# Single replacements in a minibinder against lactoylglutathione lyase

The target is lactoylglutathione lyase from Chloroflexota.

Target sequence: MPRLDHVAIVVEDLEAALPFFRDLLGLPLDRVADVPEEEVRVAFFPMGGGEIELVQPTTSDSGVARFLARRGPGLHHICVEVEDLEATLRRLQAAGVQLIHEAPLIGRDGTRYAFIHPKSAFGVLVELYERPRVKEPVVPGEG

Starting binder sequence: SEGEREAERERALLRLARALARGEYKPEDEEELERIVREGDPEMLILYLWFAADRLFGNPELKKAILEIADKVEEIRER

Folding the sequences together gives this model.
């Protein structure tokens, strides 16, 4: 069963955005953190089944900063965790859905992921990542 | 296939970014960039470059060059 991993919303000014999400919507703010290596400041709102992340670029020197400059503040992407990425990609491609890459990408930790182009997803950039496998209990004698 | 051709264009953009990062970017590279943008999907190429830059660790010169190539793609698209 696919699950929502997170929703990333890019904002120009995190301090200006926090009162709406935290106070007016009443969302549970976990923390605000500077992530200098990614050149962003992030507010994390755990939602009981994924997170909402408010992301403020802190420089003009990143892809997300370019996105904000060209597209304005708003939804940057959603990330959906799937159990079988290759089966999911085959189904999407058979239906004519445009992917940014036709083959899965592989992250530094071996995580497999892919991106659906927003033109095929109603204006939403959709990230898919393959659920990390839960190690199965070792059954003695099966090798 | 169309996916294989776009993947080739993405690899070419990374080559151009490396040339730019090393101070080796030439007029022939600009002509190649213009051809890539004309023949490919510039929206997809720009998104790829933005994501590639955000996932590049420990190489700030290449990251900057990738973003500069993305800016060039945007300029060519808007002509």
């Amino acid at each position: 069963m696919p699950r929502l991993d997170h929703v990333a919303i890019v904002v120009e000014d995190l301090e200006a955005a926090l009162p709406f999400f935290r106070d007016l919507l009443g969302l549970p703010l976990d923390r605000v953190a500077d992530v200098p290596e990614e050149e962003v400041r992030v507010a994390f709102f755990p939602m009981g089944g994924g997170e909402i992340e408010l992301v403020q670029p802190t420089t003009s020197d990143s892809g997300v900063a370019r996105f904000l400059a060209r597209r304005g503040p708003g939804l940057h992407h959603i990330c959906v965790e799937v159990e079988d990425l290759e089966a999911t990609l085959r189904r999407l491609q058979a239906a004519g859905v445009q992917l940014i890459h036709e083959a899965p990408l592989i992250g530094r930790d071996g995580t497999r992921y892919a991106f659906i182009h927003p033109k095929s997803a109603f204006g939403v950039l959709v990230e898919l990542y393959e659920r990390p496998r839960v190690k199965e209990p070792v059954v003695p004698g099966e090798g | 296939s169309e996916g294989e051709r776009e993947a080739e264009r993405e690899r070419a953009l990374l080559r151009l970014a490396r040339a730019l990062a090393r101070g080796e970017y030439k007029p022939e590279d600009e002509e190649e960039l213009e051809r890539i943008v004309r023949e490919g999907d510039p929206e997809m190429l720009i998104l790829y470059l933005w994501f590639a830059a955000d996932r590049l660790f420990g190489n700030p010169e290449l990251k900057k060059a990738i973003l500069e190539i993305a800016d060039k793609v945007e300029e060519i698209r808007e002509r």

Nothing here has been measured in the laboratory: all structures and effects on binding are computed predictions.

## Glycine 3 to aspartate

Predicted binding after replacing glycine 3 with aspartate is about unchanged. Gly3, in the binder's first helix, has no stable contact with the target, and aspartate only grazes the target's Gln98 and Lys119. The starting design remains the running best.

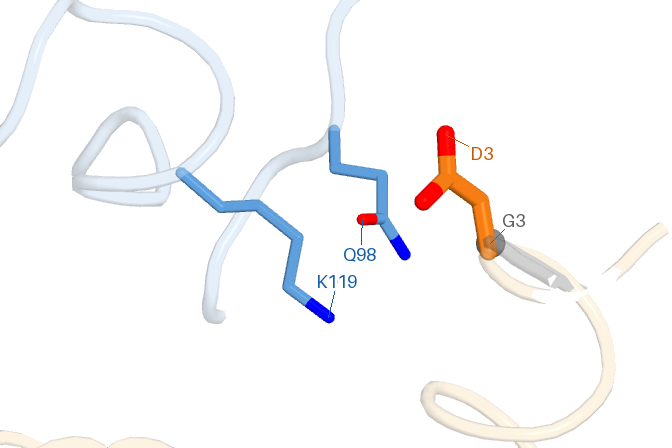
Glycine 3 to aspartate, with the old residue in gray, the new one in orange, and the target's Gln98 and Lys119 in blue. Only one of the repeated predictions is pictured each time, with dashes for its possible hydrogen bonds; some don't hold up in repeat predictions, and the text doesn't count them.

## Glutamate 4 to proline

Changing glutamate 4 to proline is expected to leave the complex about as strong as before. Neither residue engages the target from this first-helix position. Elsewhere, binder Asp41 gains a salt bridge to target Lys119 and binder Trp50 meets target Arg71, without evident benefit. Glu4 is kept.

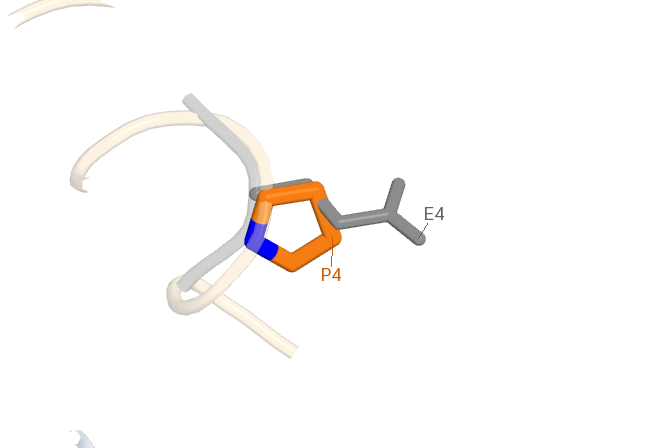
Glutamate 4 to proline, with no target residue near enough to be drawn.

## Aspartate 71 to tyrosine

The aspartate 71 to tyrosine design is predicted to bind far less tightly than the running best. Asp71, in the binder's fourth helix, forms a salt bridge with target Arg66. A bulky, neutral ring cannot supply that charge pairing, which may explain the loss, but the variant has no reliable modelled pose to confirm this. Asp71 stays.

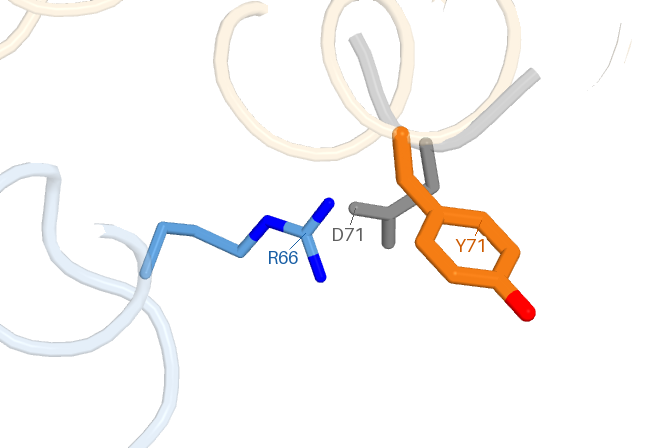
Aspartate 71 to tyrosine, shown with target Arg66.

## Phenylalanine 51 to tyrosine

In a word, the prediction for phenylalanine 51 to tyrosine is better. Phe51, in the binder's third helix, rests against the target's His76, Ile100 and Leu125. Tyrosine keeps these contacts and also reaches the target's Phe67 and Pro118. Its hydroxyl makes no evident hydrogen bond, so the gain probably comes from fuller packing in this largely hydrophobic patch. This design becomes the running best.

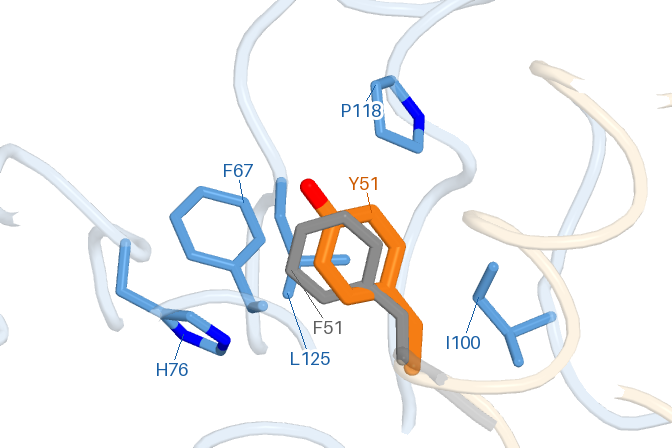
Phenylalanine 51 to tyrosine among the target's Phe67, His76, Ile100, Pro118 and Leu125.

## Aspartate 71 to glutamate

Modelled binding after replacing aspartate 71 with glutamate is reduced. The salt bridge to target Arg66 survives, so the contacts do not explain the result. The longer, more flexible side chain may be costlier to hold in place. The replacement is dropped.

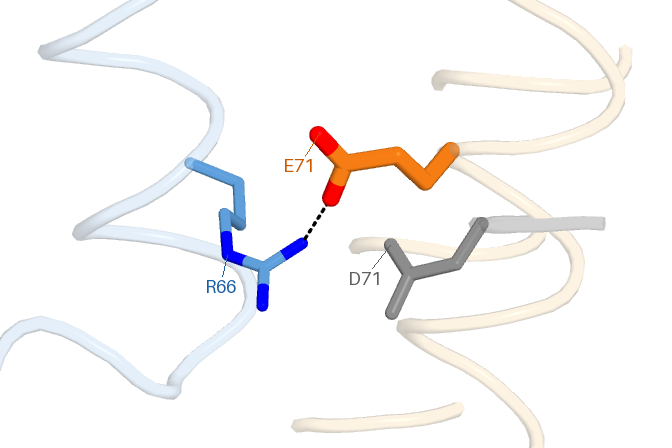
Aspartate 71 to glutamate beside target Arg66.

## Tyrosine 48 to phenylalanine

Changing tyrosine 48 to phenylalanine is expected to make little difference to the complex. Tyr48, in the binder's third helix, lies against the target's Ile100 and His117, whereas phenylalanine retains only Ile100. Binder Met44 gains contact with target Pro118, while binder Tyr51 and Arg55 lose their packing against target Phe67 and Tyr113, respectively. The hydroxyl appears to add little in this design, and Tyr48 is retained.

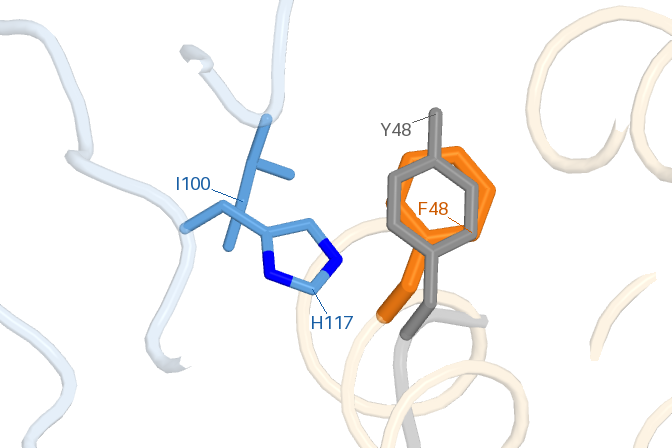
Tyrosine 48 to phenylalanine with the target's Ile100 and His117.

## Phenylalanine 57 to tyrosine

The phenylalanine 57 to tyrosine design is computed to bind about as tightly as the running best. Phe57, in a binder loop, contacts the target's Glu37, Glu38 and Tyr113. Tyrosine adds a hydrogen bond to Glu38 and trades Glu37 for target Gly107. The new bond may only repay the cost of taking its partners out of water. Phe57 stays.

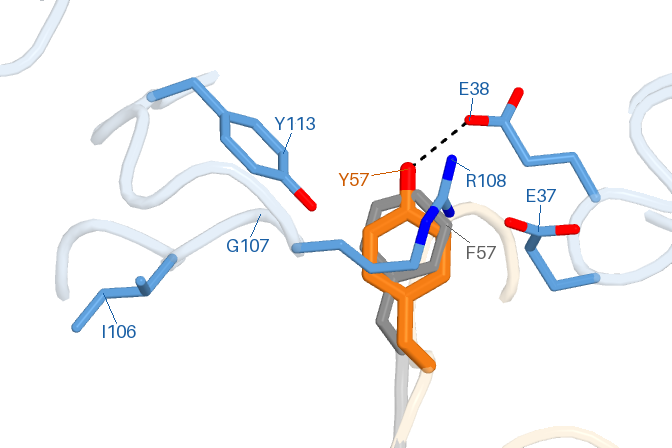
Phenylalanine 57 to tyrosine with the target's Glu37, Glu38, Ile106, Gly107, Arg108 and Tyr113.

## Arginine 18 to lysine

The predicted effect of arginine 18 to lysine is best described as neutral. Arg18, in the binder's first helix, only brushes target Glu102, and lysine makes no lasting contact. There seems to be little to lose here, and the running best is unchanged.

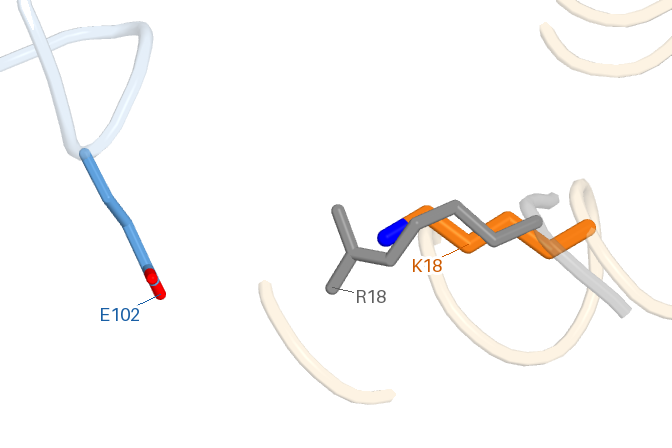
Arginine 18 to lysine, shown with target Glu102.

## Aspartate 54 to threonine

Predicted binding falls when aspartate 54 becomes threonine. Asp54, in a binder loop, hydrogen-bonds to the backbone of Gly63 and Val64 at the start of a target helix, where free amide groups typically suit a carboxylate. Threonine loses these bonds, the likely cause of the decline, and only skims the target's Val64, His76 and Phe115. Binder Glu43 also loses its salt bridge to target Arg71, although binder Leu67 gains a backbone hydrogen bond to target Arg66. Asp54 is kept.

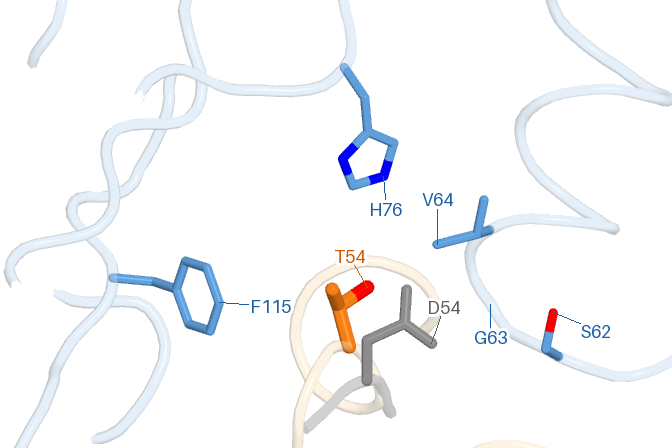
Aspartate 54 to threonine with the target's Ser62, Gly63, Val64, His76 and Phe115.

## Alanine 53 to glutamine

Changing alanine 53 to glutamine is expected to weaken the complex greatly. Ala53, in the binder's third helix, lightly touches target Gly63, and glutamine adds only a marginal contact with target Val64. The neighbouring binder Asp54, however, loses its hydrogen bond and packing with Gly63 and comes near the like charge of target Glu38. Binder Tyr51 also parts from target Ile100. The larger side chain probably disturbs the fit around it, and Ala53 stays.

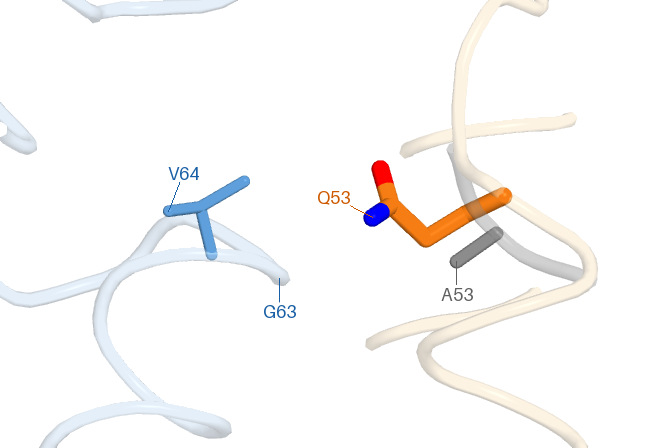
Alanine 53 to glutamine beside the target's Gly63 and Val64.

## Tryptophan 50 to tyrosine

The tryptophan 50 to tyrosine design is predicted to bind more tightly than the running best. Trp50, in the binder's third helix, lies along the target's Gly63, Arg66, Phe67, Arg70 and Arg71, and tyrosine keeps all but Arg71. New packing appears between binder Ile46 and target Arg70, and between binder Phe57 and target Arg108. The smaller ring may let the surfaces settle together more closely. Tyr50 is carried forward with Tyr51.

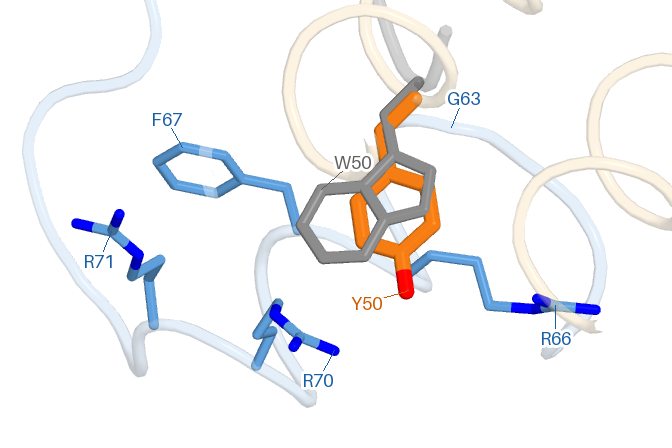
Tryptophan 50 to tyrosine with the target's Gly63, Arg66, Phe67, Arg70 and Arg71.

## Glutamate 43 to tyrosine

In short, the prediction for glutamate 43 to tyrosine is far worse. In the running best, Glu43 of the binder's third helix forms salt bridges with the target's Arg70 and Arg71. Tyrosine merely leans on Arg71, and binder Arg55 loses its backbone hydrogen bond to target Tyr113. Ring packing appears to be a poor substitute for negative charge beside these arginines. The replacement is dropped.

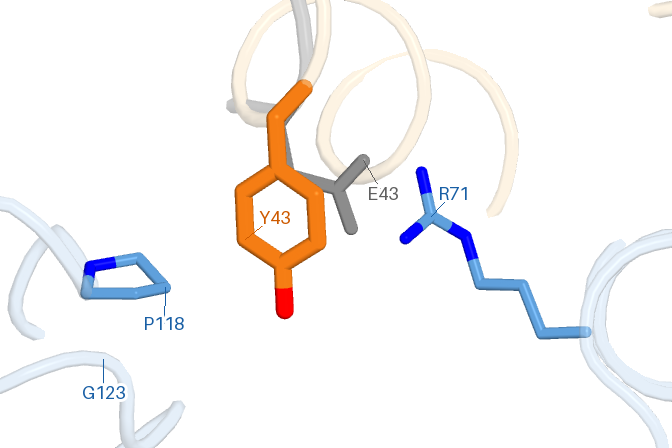
Glutamate 43 to tyrosine with the target's Arg71, Pro118 and Gly123.

## Aspartate 71 to asparagine

Computed binding after replacing aspartate 71 with asparagine is reduced. Asparagine is similar in size but neutral, and the salt bridge to target Arg66 becomes a hydrogen bond. Farther away, binder Arg55 loses its bonds to the target's Tyr113 and Glu127, and binder Phe57 leaves target Arg108. Together with the tyrosine and glutamate designs, this suggests that the position needs both negative charge and a short side chain. Asp71 is retained.

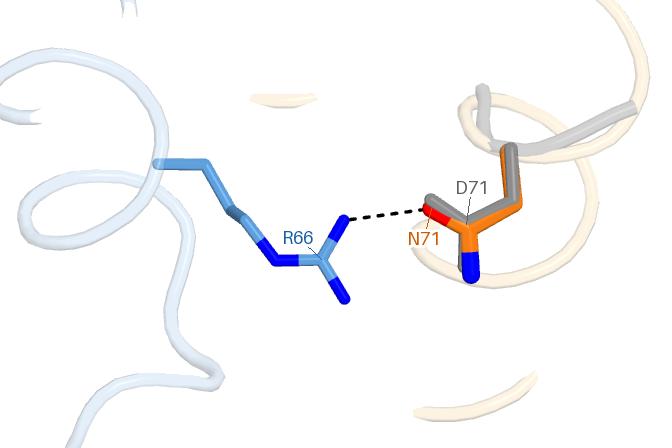
Aspartate 71 to asparagine beside target Arg66.

## Leucine 67 to serine

Changing leucine 67 to serine is expected to weaken the complex severely. Leu67, in the binder's fourth helix, fits against the target's Asp61, Ser62 and Arg66. Small, polar serine presumably cannot fill that space, although its pose is too uncertain for contacts to be assigned. Leu67 stays.

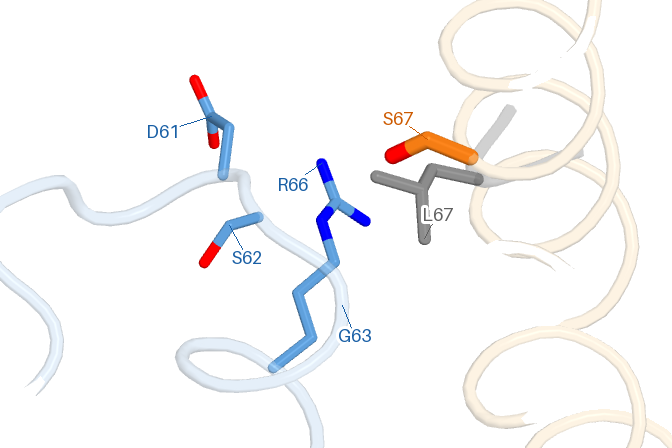
Leucine 67 to serine with the target's Asp61, Ser62, Gly63 and Arg66.

## Glutamate 43 to aspartate

The glutamate 43 to aspartate design is modelled as binding more tightly than the running best. Aspartate keeps the salt bridge to target Arg70 but gives up the packing against it and the bridge to target Arg71. Binder Ala52 gains a backbone hydrogen bond to target His101, while binder Met44 leaves target Lys119. The local contacts do not account for the gain, but the shorter acid may preserve the charge pairing while letting the helix sit better. Asp43 joins Tyr50 and Tyr51 in the running best.

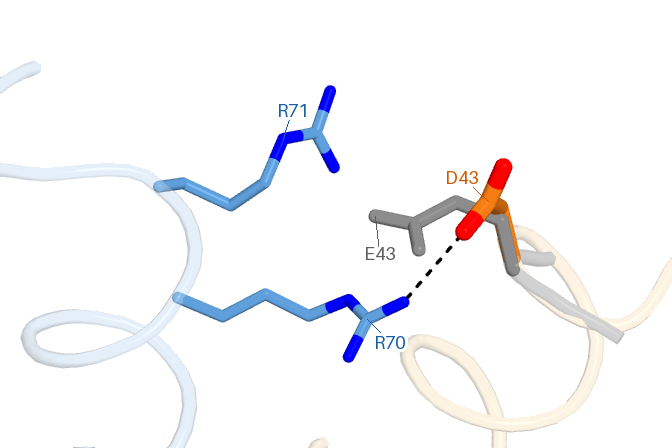
Glutamate 43 to aspartate with the target's Arg70 and Arg71.

## Tyrosine 48 to phenylalanine, with Asp43 and Tyr50 present

On this running best, the predicted verdict on tyrosine 48 to phenylalanine is far worse. Binder Tyr48 now hydrogen-bonds to the backbone of target Ile100, which it does not do in the earlier comparison. Phenylalanine cannot make that bond, and it contacts the target's Ile100 and His101 instead of Ile100 and His117. The bond between binder Ala52 and target His101 also disappears, as does packing by binder Glu10 and Arg55 against target His117 and Tyr113, respectively. A dispensable hydroxyl can apparently become important after changes elsewhere. Tyr48 is kept.

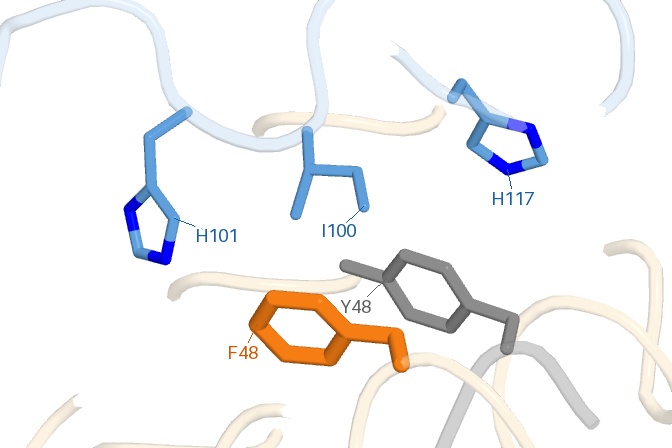
Tyrosine 48 to phenylalanine with the target's Ile100, His101 and His117.

## Glutamate 10 to leucine

Predicted binding drops sharply when glutamate 10 becomes leucine. Glu10, in the binder's first helix, hydrogen-bonds to target His117, whereas leucine only packs against His117 and target Ile100. The first helix gains contacts with the target's Gln98 and Leu99, but binder Tyr48 loses its hydrogen bond to Ile100, and binder Tyr51 parts from the target's Phe67 and Ile100. The added contacts seem to come at the expense of more valuable ones. Glu10 stays.

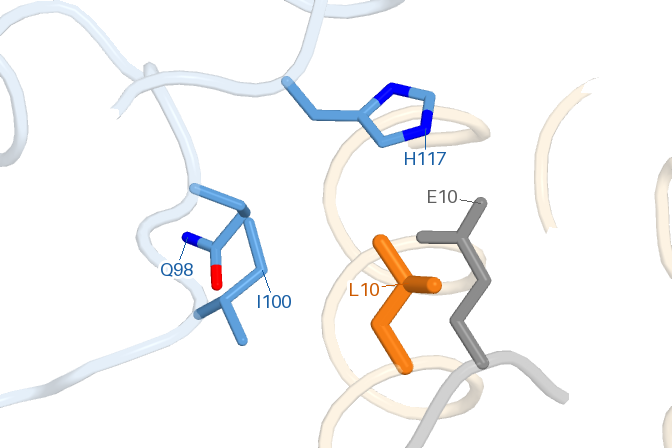
Glutamate 10 to leucine with the target's Gln98, Ile100 and His117.

## Leucine 67 to threonine

Changing leucine 67 to threonine is expected to weaken the complex greatly. As with serine, no dependable pose emerges. Both residues are shorter and more polar than leucine, so both probably fail to reproduce its packing against the target's Asp61, Ser62 and Arg66. The replacement is dropped.

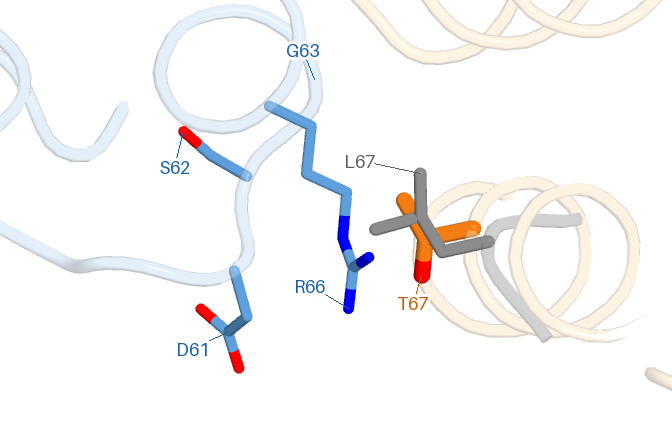
Leucine 67 to threonine with the target's Asp61, Ser62, Gly63 and Arg66.

## The combined replacements

The best design overall carries glutamate 43 to aspartate, tryptophan 50 to tyrosine and phenylalanine 51 to tyrosine, all in the third helix. It is predicted to bind far better than the starting design, and its interface is modelled with confidence.

Final binder sequence: SEGEREAERERALLRLARALARGEYKPEDEEELERIVREGDPDMLILYLYYAADRLFGNPELKKAILEIADKVEEIRER

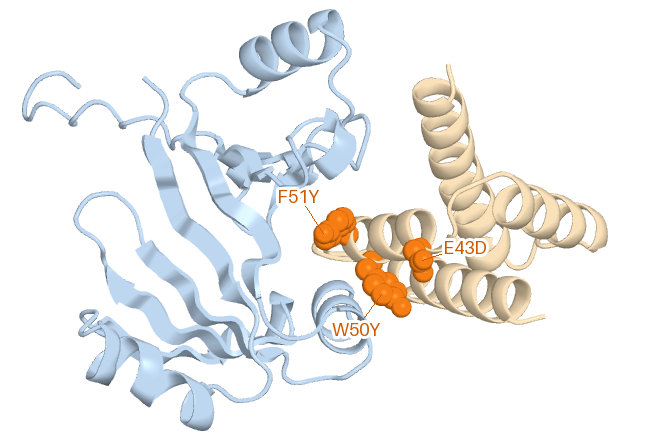
The final complex, with the target in pale blue, the binder in pale orange, and the side chains that differ from the start as orange spheres.

## What the predictions favor

The predictions favor tyrosines along the binder's third helix: Tyr50 against the target helix running from Gly63, Tyr51 in the patch around target Phe67, Ile100 and Leu125, and Tyr48 bonded to the Ile100 backbone. Around them, they favor short acids, with binder Asp43 and Asp71 paired to target Arg70 and Arg66, and binder Asp54 holding the backbone of target Gly63 and Val64. Binder Leu67 supplies nonpolar bulk, and binder Glu10 a hydrogen bond to target His117. Binder Arg11 and Arg55 pair with target Glu102 and Glu127, though no replacement tests them.

Binder positions 3, 4, 18 and 57 tolerate the replacements tried without benefiting. The predictions argue against removing the acids at binder positions 10, 43, 54 and 71, using the longer glutamate at 43 or 71, enlarging Ala53, putting a small polar residue at 67, or removing the Tyr48 hydroxyl once it bonds to the target.